Student: The target is a chalcid wasp's pre-rRNA-processing protein TSR2 homolog: MSEKESDILNIIKRIFSNWTALKMAVEHGMGTKEQAYDFCIYVDKLLSMNEQLHTTDIAAELEDYMDLEFNTKLEDNSETQVAEEIQRFNNYLKLNDQQTWEEETAKLSPIQSWILPHSNVVAHSTLKTENNEMEVDADGWSVIRRKKNK

The starting nanobody is: QVQLQESGGGLVQAGDSLRLSCAASGRRLLAHAMGWFRQAPGKEREFVAASGWETIYADSVKGRFTISRNNAKNTVYLQMNSLKPEDTAVYYCVAARWGWYSLRVDEEGYDYWGQGTQVTVSS

Predicted complex (target, then binder):
């Protein structure tokens, strides 16, 4: 069966790729493209592991992640705006409101490619247990694997 | 800054059950990997179980131990059934700074460590 990213992960990637604070942090070397992609994955899991998040919970997680992983203090309240957009789409999914989902998704800015992972050895470690394991390019087609143990 | 405090250890007989708890403070761990390591006297510390977006167990405890968490209480639990003398150890609660795609089984994957709670299983 082909891999499918969750619908909400795709929305998170679109929103984050247009998030000026995150883009600027990566451009200024405060974190890598891979770390920004990992950030998208973290938020996807945050939503799936917690059924009753308030927008302020999401915003606090965004602020902490930017501070700790990107050494960036958010002073423009953009983490709140980003959290509101993510929660809005998450709610459309919870309500199974496909028409609203499609209408509102069409209004989002297109994903900017800077956030997409480079292709190499399948970028991030995705094994269920930790592992020891394994080795792109001009089109960003190589995927990096991380979190080496030992 | 995350602080982890274990509780629930003690002395029991083989075949008994215990439930360990670990309360985290300083920060809510809503999607972070949390888990347990243990160290028997004279032995190296070893992985026991971890909970994150998925759950994994060391082979030696699979089927007998169950990890669970309550994010509202910022707490992770280890239910230990059918205890054996070889389960005697200091049990350490651990947490990662962030969630991982794959849960780590090595010590270096975990940033926060509790002080440990003693579990002693007599025969």
């Amino acid at each position: 069966m082909s891999e499918k990213e969750s619908d909400i992960l795709n929305i998170i990637k679109r929103i984050f790729s247009n998030w000026t604070a995150l883009k600027m942090a990566v451009e200024h070397g405060m974190g890598t493209k891979e770390q920004a992609y990992d950030f998208c994955i973290y938020v996807d899991k945050l939503l799936s592991m917690n059924e009753q998040l308030h927008t302020t919970d999401i915003a606090a997680e965004l602020e902490d992640y930017m501070d700790l992983e990107f050494n960036t203090k958010l002073e423009d309240n953009s983490e709140t705006q980003v959290a509101e957009e993510i929660q809005r789409f998450n709610n459309y999914l919870k309500l199974n409101d496909q028409q609203t989902w499609e209408e509102e998704t069409a209004k989002l800015s297109p994903i900017q490619s800077w956030i997409l992972p480079h292709s190499n050895v399948v970028a991030h470690s995705t094994l269920k247990t930790e592992n020891n394991e394994m080795e792109v390019d001009a089109d960003g087609w190589s995927v990096i694997r991380r979190k080496k143990n030992k | 800054q995350v602080q982890l405090q274990e509780s629930g250890g003690g002395l029991v007989q083989a075949g008994d059950s215990l439930r360990l708890s670990c309360a985290a403070s300083g920060r809510r761990l809503l999607a972070h990997a949390m888990g347990w390591f243990r160290q028997a006297p004279g032995k190296e510390r070893e992985f026991v179980a971890a909970s994150g977006w998925e759950t994994i167990y060391a082979d030696s405890v699979k089927g007998r131990f169950t990890i669970s968490r309550n994010n509202a209480k910022n707490t992770v639990y280890l239910q230990m059934n059918s205890l054996k003398p070889e389960d005697t150890a200091v049990y350490y609660c651990v947490a990662a700074r962030w969630g991982w795609y794959s849960l780590r089984v090595d010590e270096e994957g975990y940033d926060y460590w509790g002080q440990g709670t003693q579990v002693t299983v007599s025969s």

Where do they meet?

Tutor: On a mostly helical target surface, where Ile41, Tyr42, Leu46, Met49, Tyr65 and Leu68 lie among Lys45, Asn50 and the acidic Glu61, Asp64 and Glu69. Numbering is sequential along each chain. Every structure and effect on binding here is computed, not measured.

Student: Tell me whether the nanobody's Arg27Tyr + Arg97Pro + Leu103Met variant gains or loses affinity.

Tutor: It is predicted to lose heavily. Arg27 in CDR1 and Arg97 in CDR3 give up salt bridges to target Asp64 and Glu69, and no reliable complex emerges. Losing charge opposite an acidic surface is a plausible cause.

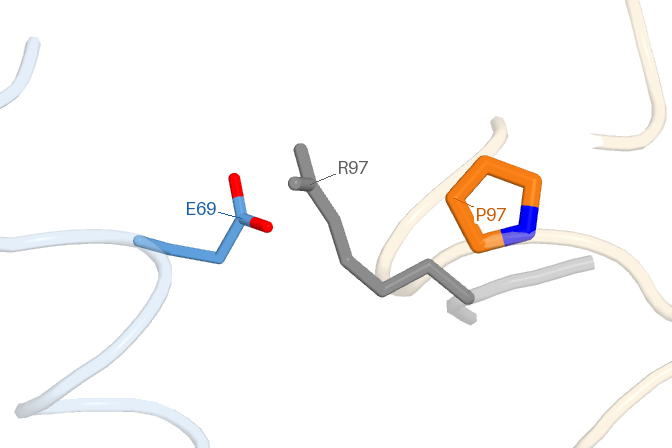
Arg97Pro overlaid on the earlier pose by target Glu69, with the old side chain gray, the new orange and the target blue. The close-ups each come from a single predicted structure, whose polar contacts are dashed; some don't hold up in repeat predictions, and the text doesn't count them.

Student: Estimate how Leu30Trp + Trp98Phe + Leu103Asn affects binding.

Tutor: It likely improves, becoming the running best. In CDR1, Trp30 extends leucine's contacts to target Leu53 and Asp57. In CDR3, Phe98 loses a hydrogen bond to target Glu69 but still lies against Tyr42, Asp64, Tyr65, Leu68 and Glu69. The pose also moves, so the credit cannot be assigned.

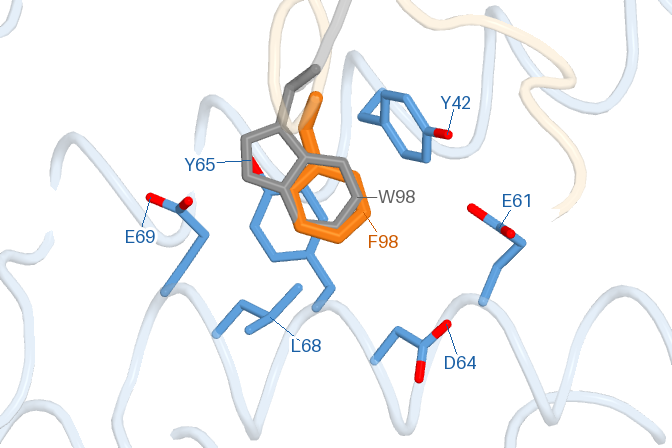
Trp98Phe with target Tyr42, Tyr65, Leu68 and Glu69.

Student: Would Trp53Asp + Phe98Lys disrupt binding?

Tutor: Yes, severely, by prediction. In CDR2, Asp53 trades packing on target Ile41, Tyr42 and Lys45 for a salt bridge to that lysine, while Lys98 only grazes target Glu69. Complementary charges apparently cannot replace these rings.

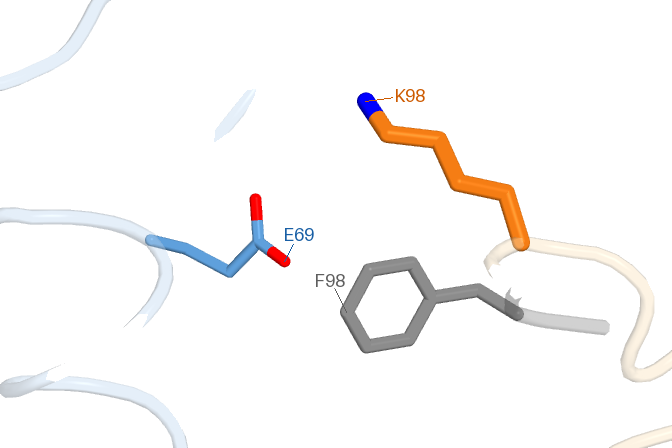
Phe98Lys by target Glu69, with the old binder overlaid on the new pose.

Student: Does Trp30Leu + His32Pro + Trp100Phe gain or lose affinity?

Tutor: It gains in the model and becomes the running best. Restored Leu30 keeps contact with target Leu46, Asn50 and Glu61. Pro32 drops a hydrogen bond to target Tyr42 and brushes Met49; Phe100 makes no lasting contact. The nanobody resettles, and its Arg97 switches from target Glu69 to Glu61 and Asp64, which may help.

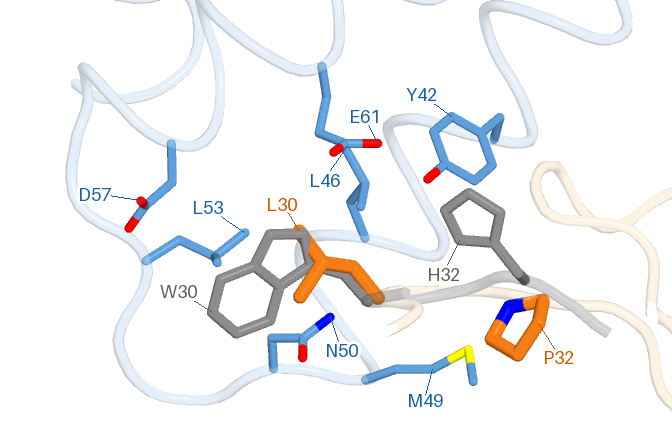
Trp30Leu + His32Pro with target Tyr42, Leu46, Met49, Asn50 and Glu61.

Student: What is your estimate for Arg28Glu + Trp53Tyr + Phe98Leu?

Tutor: Binding is likely much impaired, with no dependable pose. The nanobody loses Arg28, which hydrogen-bonds to target Asn50, and both major packing residues shrink. Any of these could be responsible.

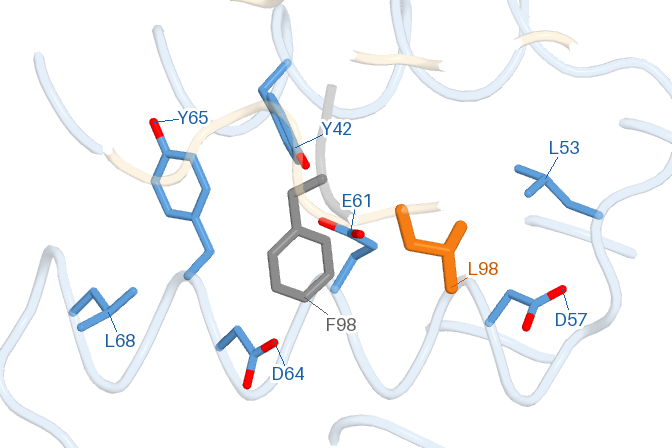
Phe98Leu with target Tyr42, Asp64, Tyr65 and Leu68.

Student: Would Ala31Leu + Phe100Tyr + Glu108Asp disturb binding?

Tutor: Yes, predicted binding weakens. Ala31 nestles against target Tyr42, Lys45, Leu46 and Met49, whereas leucine merely skims Met49, and neighboring Leu30 loses packing. The space seems too tight for leucine. Neither CDR3 position makes steady contact.

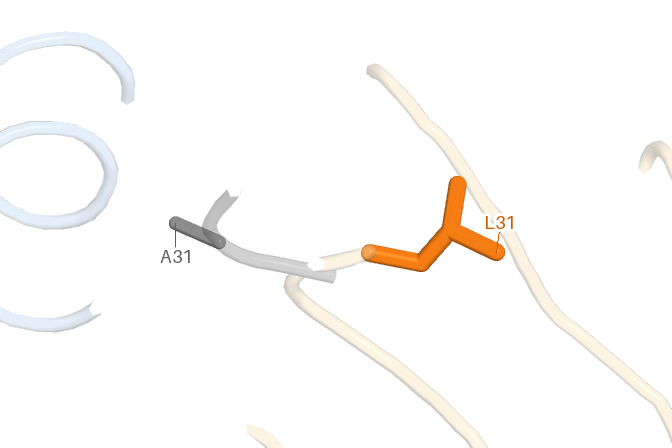
Ala31Leu, with the old binder overlaid on the new pose.

Student: Tell me how affinity changes with Phe98Met + Tyr101Leu + Glu108Val.

Tutor: It is predicted to fall sharply. Met98 retains only target Tyr42 and Tyr65, and Leu101 loses tyrosine's contact with target Ile41. A flexible chain probably covers this patch less well than a flat ring.

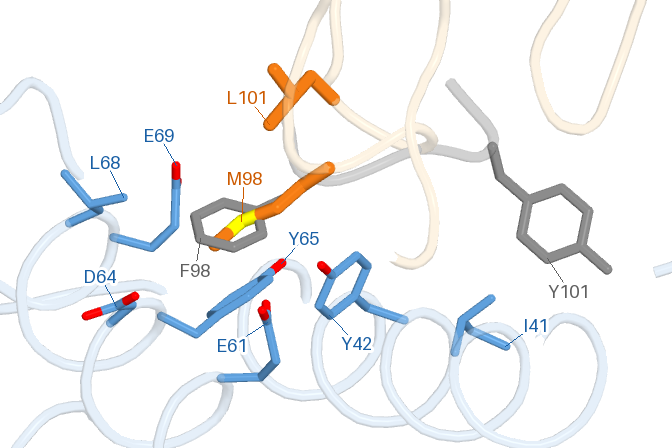
Phe98Met + Tyr101Leu with target Ile41, Tyr42, Tyr65 and Leu68.

Student: Does Phe98Gly + Arg104Leu + Val105Asn improve, impair or maintain binding?

Tutor: It likely impairs it greatly, and the complex cannot be placed reliably. Nanobody positions 104 and 105 have no stable contacts to lose, so suspicion falls on removing the ring at 98.

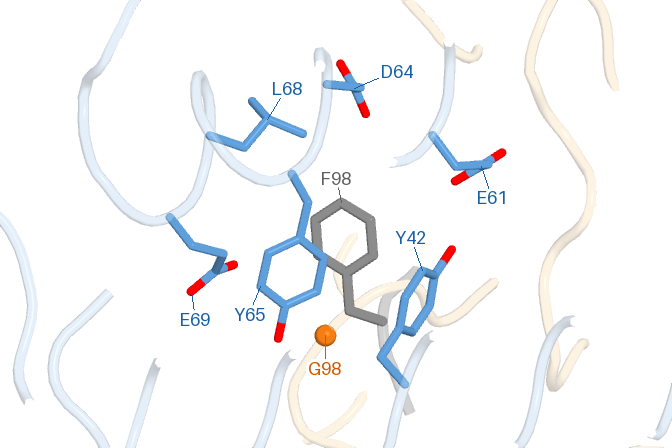
Phe98Gly with target Tyr42, Tyr65 and Leu68.

Student: Would Trp53Asp + Phe98Trp disrupt binding?

Tutor: Yes, the prediction is weaker. Asp53 pairs with target Lys45 but leaves Ile41 and Tyr42. Trp98 hydrogen-bonds to target Glu69 but misses Asp64 and Leu68. The loss is milder than when Lys98 accompanies Asp53, consistent with an aromatic preference, though the backgrounds differ.

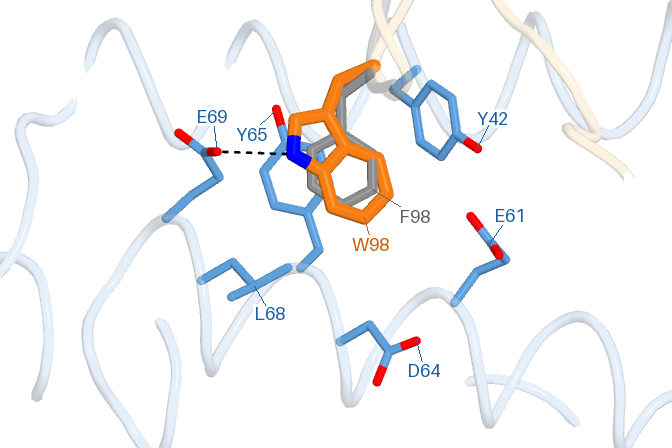
Phe98Trp with target Tyr42, Tyr65 and Glu69.

Student: Is affinity gained or lost with Ala31Met + Trp53Asp + Arg97Tyr?

Tutor: Much is lost, by prediction, and no credible pose remains. This enlarges the snug alanine, removes the CDR2 ring and forfeits salt bridges to target Glu61 and Asp64; their effects cannot be separated.

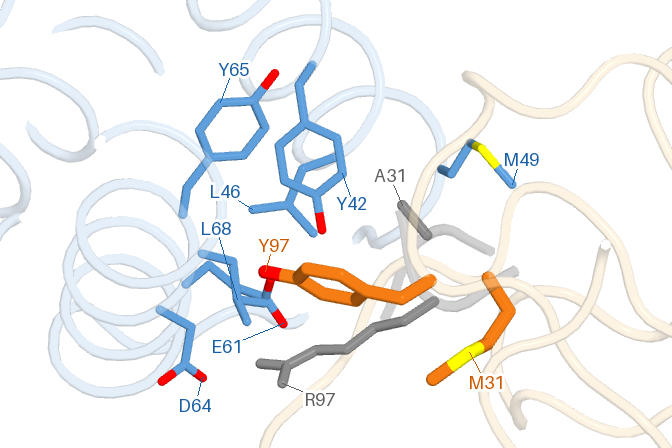
Arg97Tyr + Ala31Met with target Tyr42, Leu46, Met49, Glu61 and Asp64.

Student: Estimate the effect of Arg27Tyr + Leu30Val + Phe98Leu.

Tutor: Binding likely suffers badly, again without a trustworthy pose. Tyrosine cannot form Arg27's salt bridge to target Asp64, valine may fall short of target Leu46, and position 98 loses its ring.

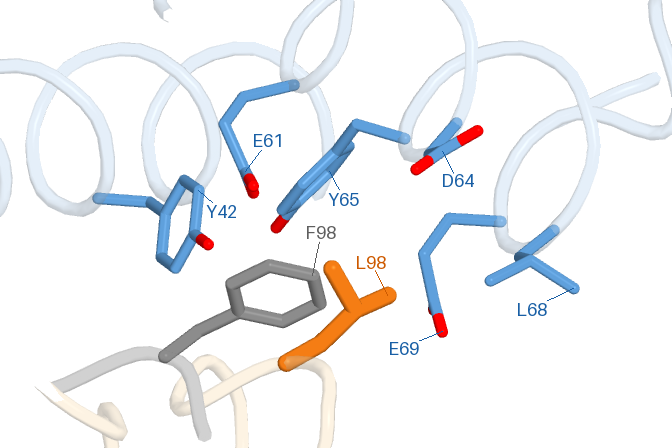
Phe98Leu with target Tyr42, Tyr65, Leu68 and Glu69.

Student: Would Gly99Tyr + Tyr101His interfere with binding?

Tutor: Yes, modelled binding declines, despite new contacts. Where glycine only grazes target Tyr42, Tyr99 meets Ile41, Tyr42, Lys45 and Met49. His101 keeps target Ile41, adding Tyr37 and a backbone hydrogen bond to Asp38. However, nanobody Trp53 loses target Tyr42, so Tyr99 may be competing with it.

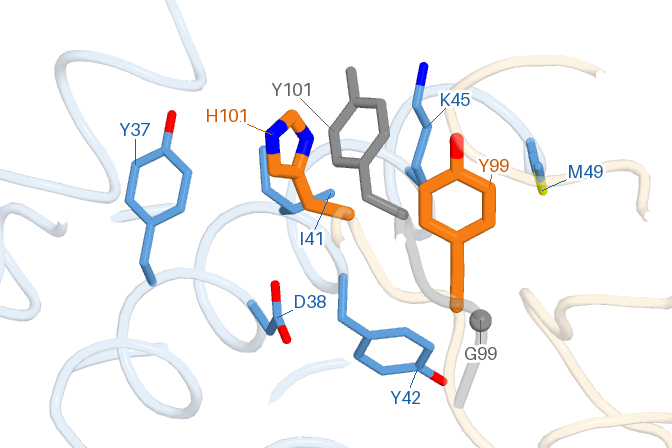
Tyr101His + Gly99Tyr with target Tyr37, Asp38, Ile41, Tyr42, Lys45 and Met49.

Student: Tell me whether Phe98Asn + Glu108Thr gains or loses affinity.

Tutor: A large loss is predicted. Asn98 touches only target Tyr42, and nanobody Arg97 loses its bridge to target Glu61. A small polar group seems ill suited to this hydrophobic patch.

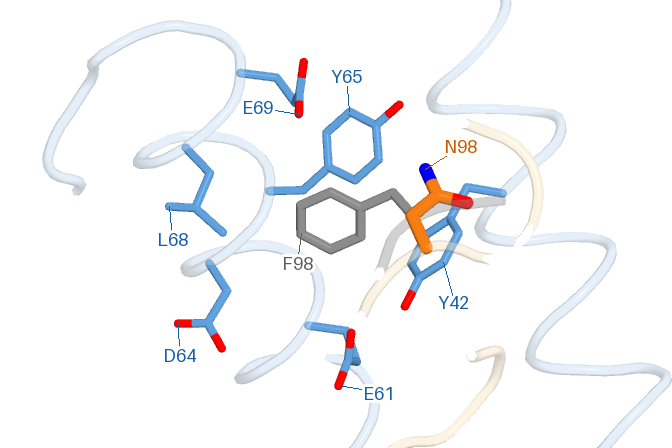
Phe98Asn with target Tyr42, Glu61, Tyr65 and Leu68.

Student: And your estimate for Asn103Ser + Glu108Asp?

Tutor: Binding likely improves, making this the running best. Neither CDR3 position steadily touches the target before or after, so contacts do not explain the gain.

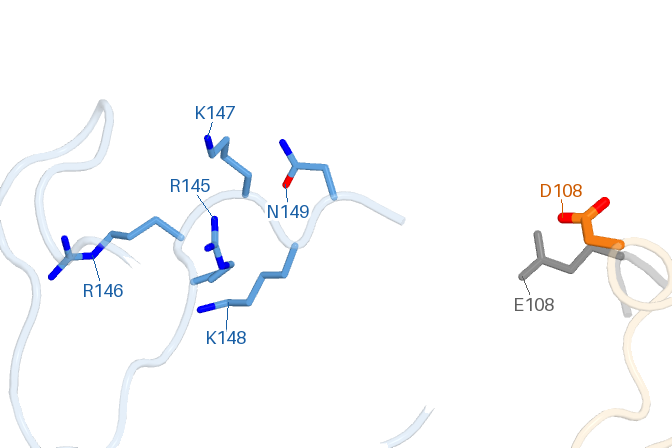
Glu108Asp with target Arg145, Arg146, Lys147, Lys148 and Asn149.

Student: Would Tyr101Gln + Ser102Tyr + Ser103Asn disrupt binding?

Tutor: Yes, it is expected to weaken. Position 101 swaps a light touch on target Ile41 for one on Asp38, while 102 and 103 make no lasting contact. The pose moves, and nanobody Ala31 exchanges target Met49 for Lys45.

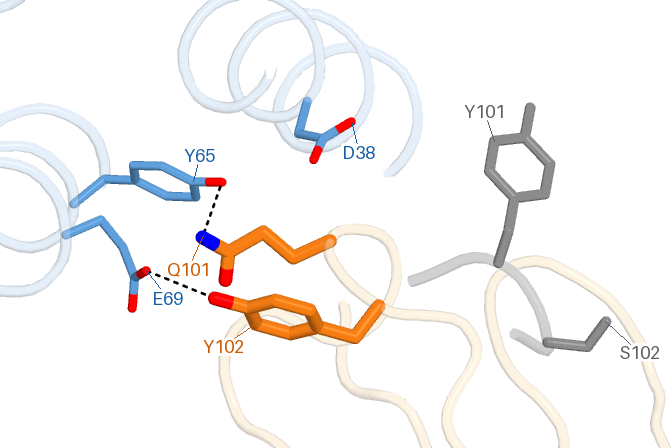
Tyr101Gln + Ser102Tyr near target Asp38, Tyr65 and Glu69, with the old binder overlaid on the new pose.

Student: Does Tyr101Gln + Ser103Asn + Asp106Ser gain or lose affinity?

Tutor: It loses in the model. Gln101 now brushes target Glu69, positions 103 and 106 stay out of steady contact, and nanobody Ala31 again leaves target Met49. Either substitution shared with the previous variant could be the cause.

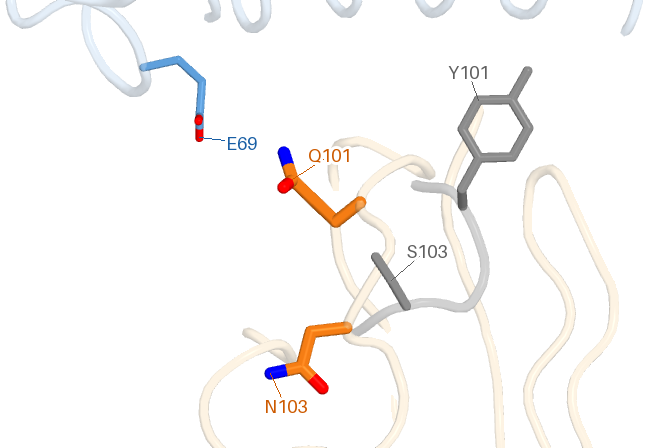
Tyr101Gln + Ser103Asn by target Glu69, with the old binder overlaid on the new pose.

Student: Which design is best overall?

Tutor: The one carrying His32Pro + Trp98Phe + Trp100Phe + Leu103Ser + Glu108Asp relative to the start. It has a confident modelled interface and far better predicted binding: QVQLQESGGGLVQAGDSLRLSCAASGRRLLAPAMGWFRQAPGKEREFVAASGWETIYADSVKGRFTISRNNAKNTVYLQMNSLKPEDTAVYYCVAARFGFYSSRVDEDGYDYWGQGTQVTVSS

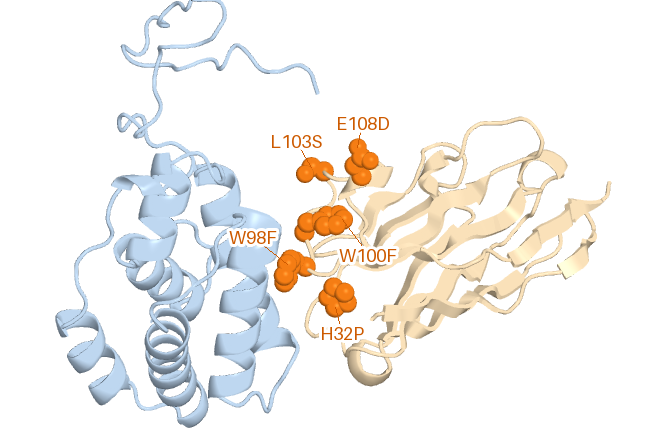
The final complex, target pale blue and binder pale orange, with side chains that differ from the start as orange spheres.

Student: What does this target want from a binder?

Tutor: The predictions favor an aromatic ring at nanobody position 98, Phe in the best design, against target Tyr42, Tyr65 and Leu68, and Trp53 against target Ile41, Tyr42 and Lys45. They favor Arg27 and Arg97 facing the target's acidic Asp64 and Glu61, and a small Ala31 beside Leu30, which covers target Leu46 and hydrogen-bonds through its backbone to Asn50.

They disfavor non-aromatic residues at 98, Asp at 53, losing those arginines, bulk at 31 or 99, and replacing Tyr101. Because substitutions always come in groups, each preference is an inference, best supported at position 98.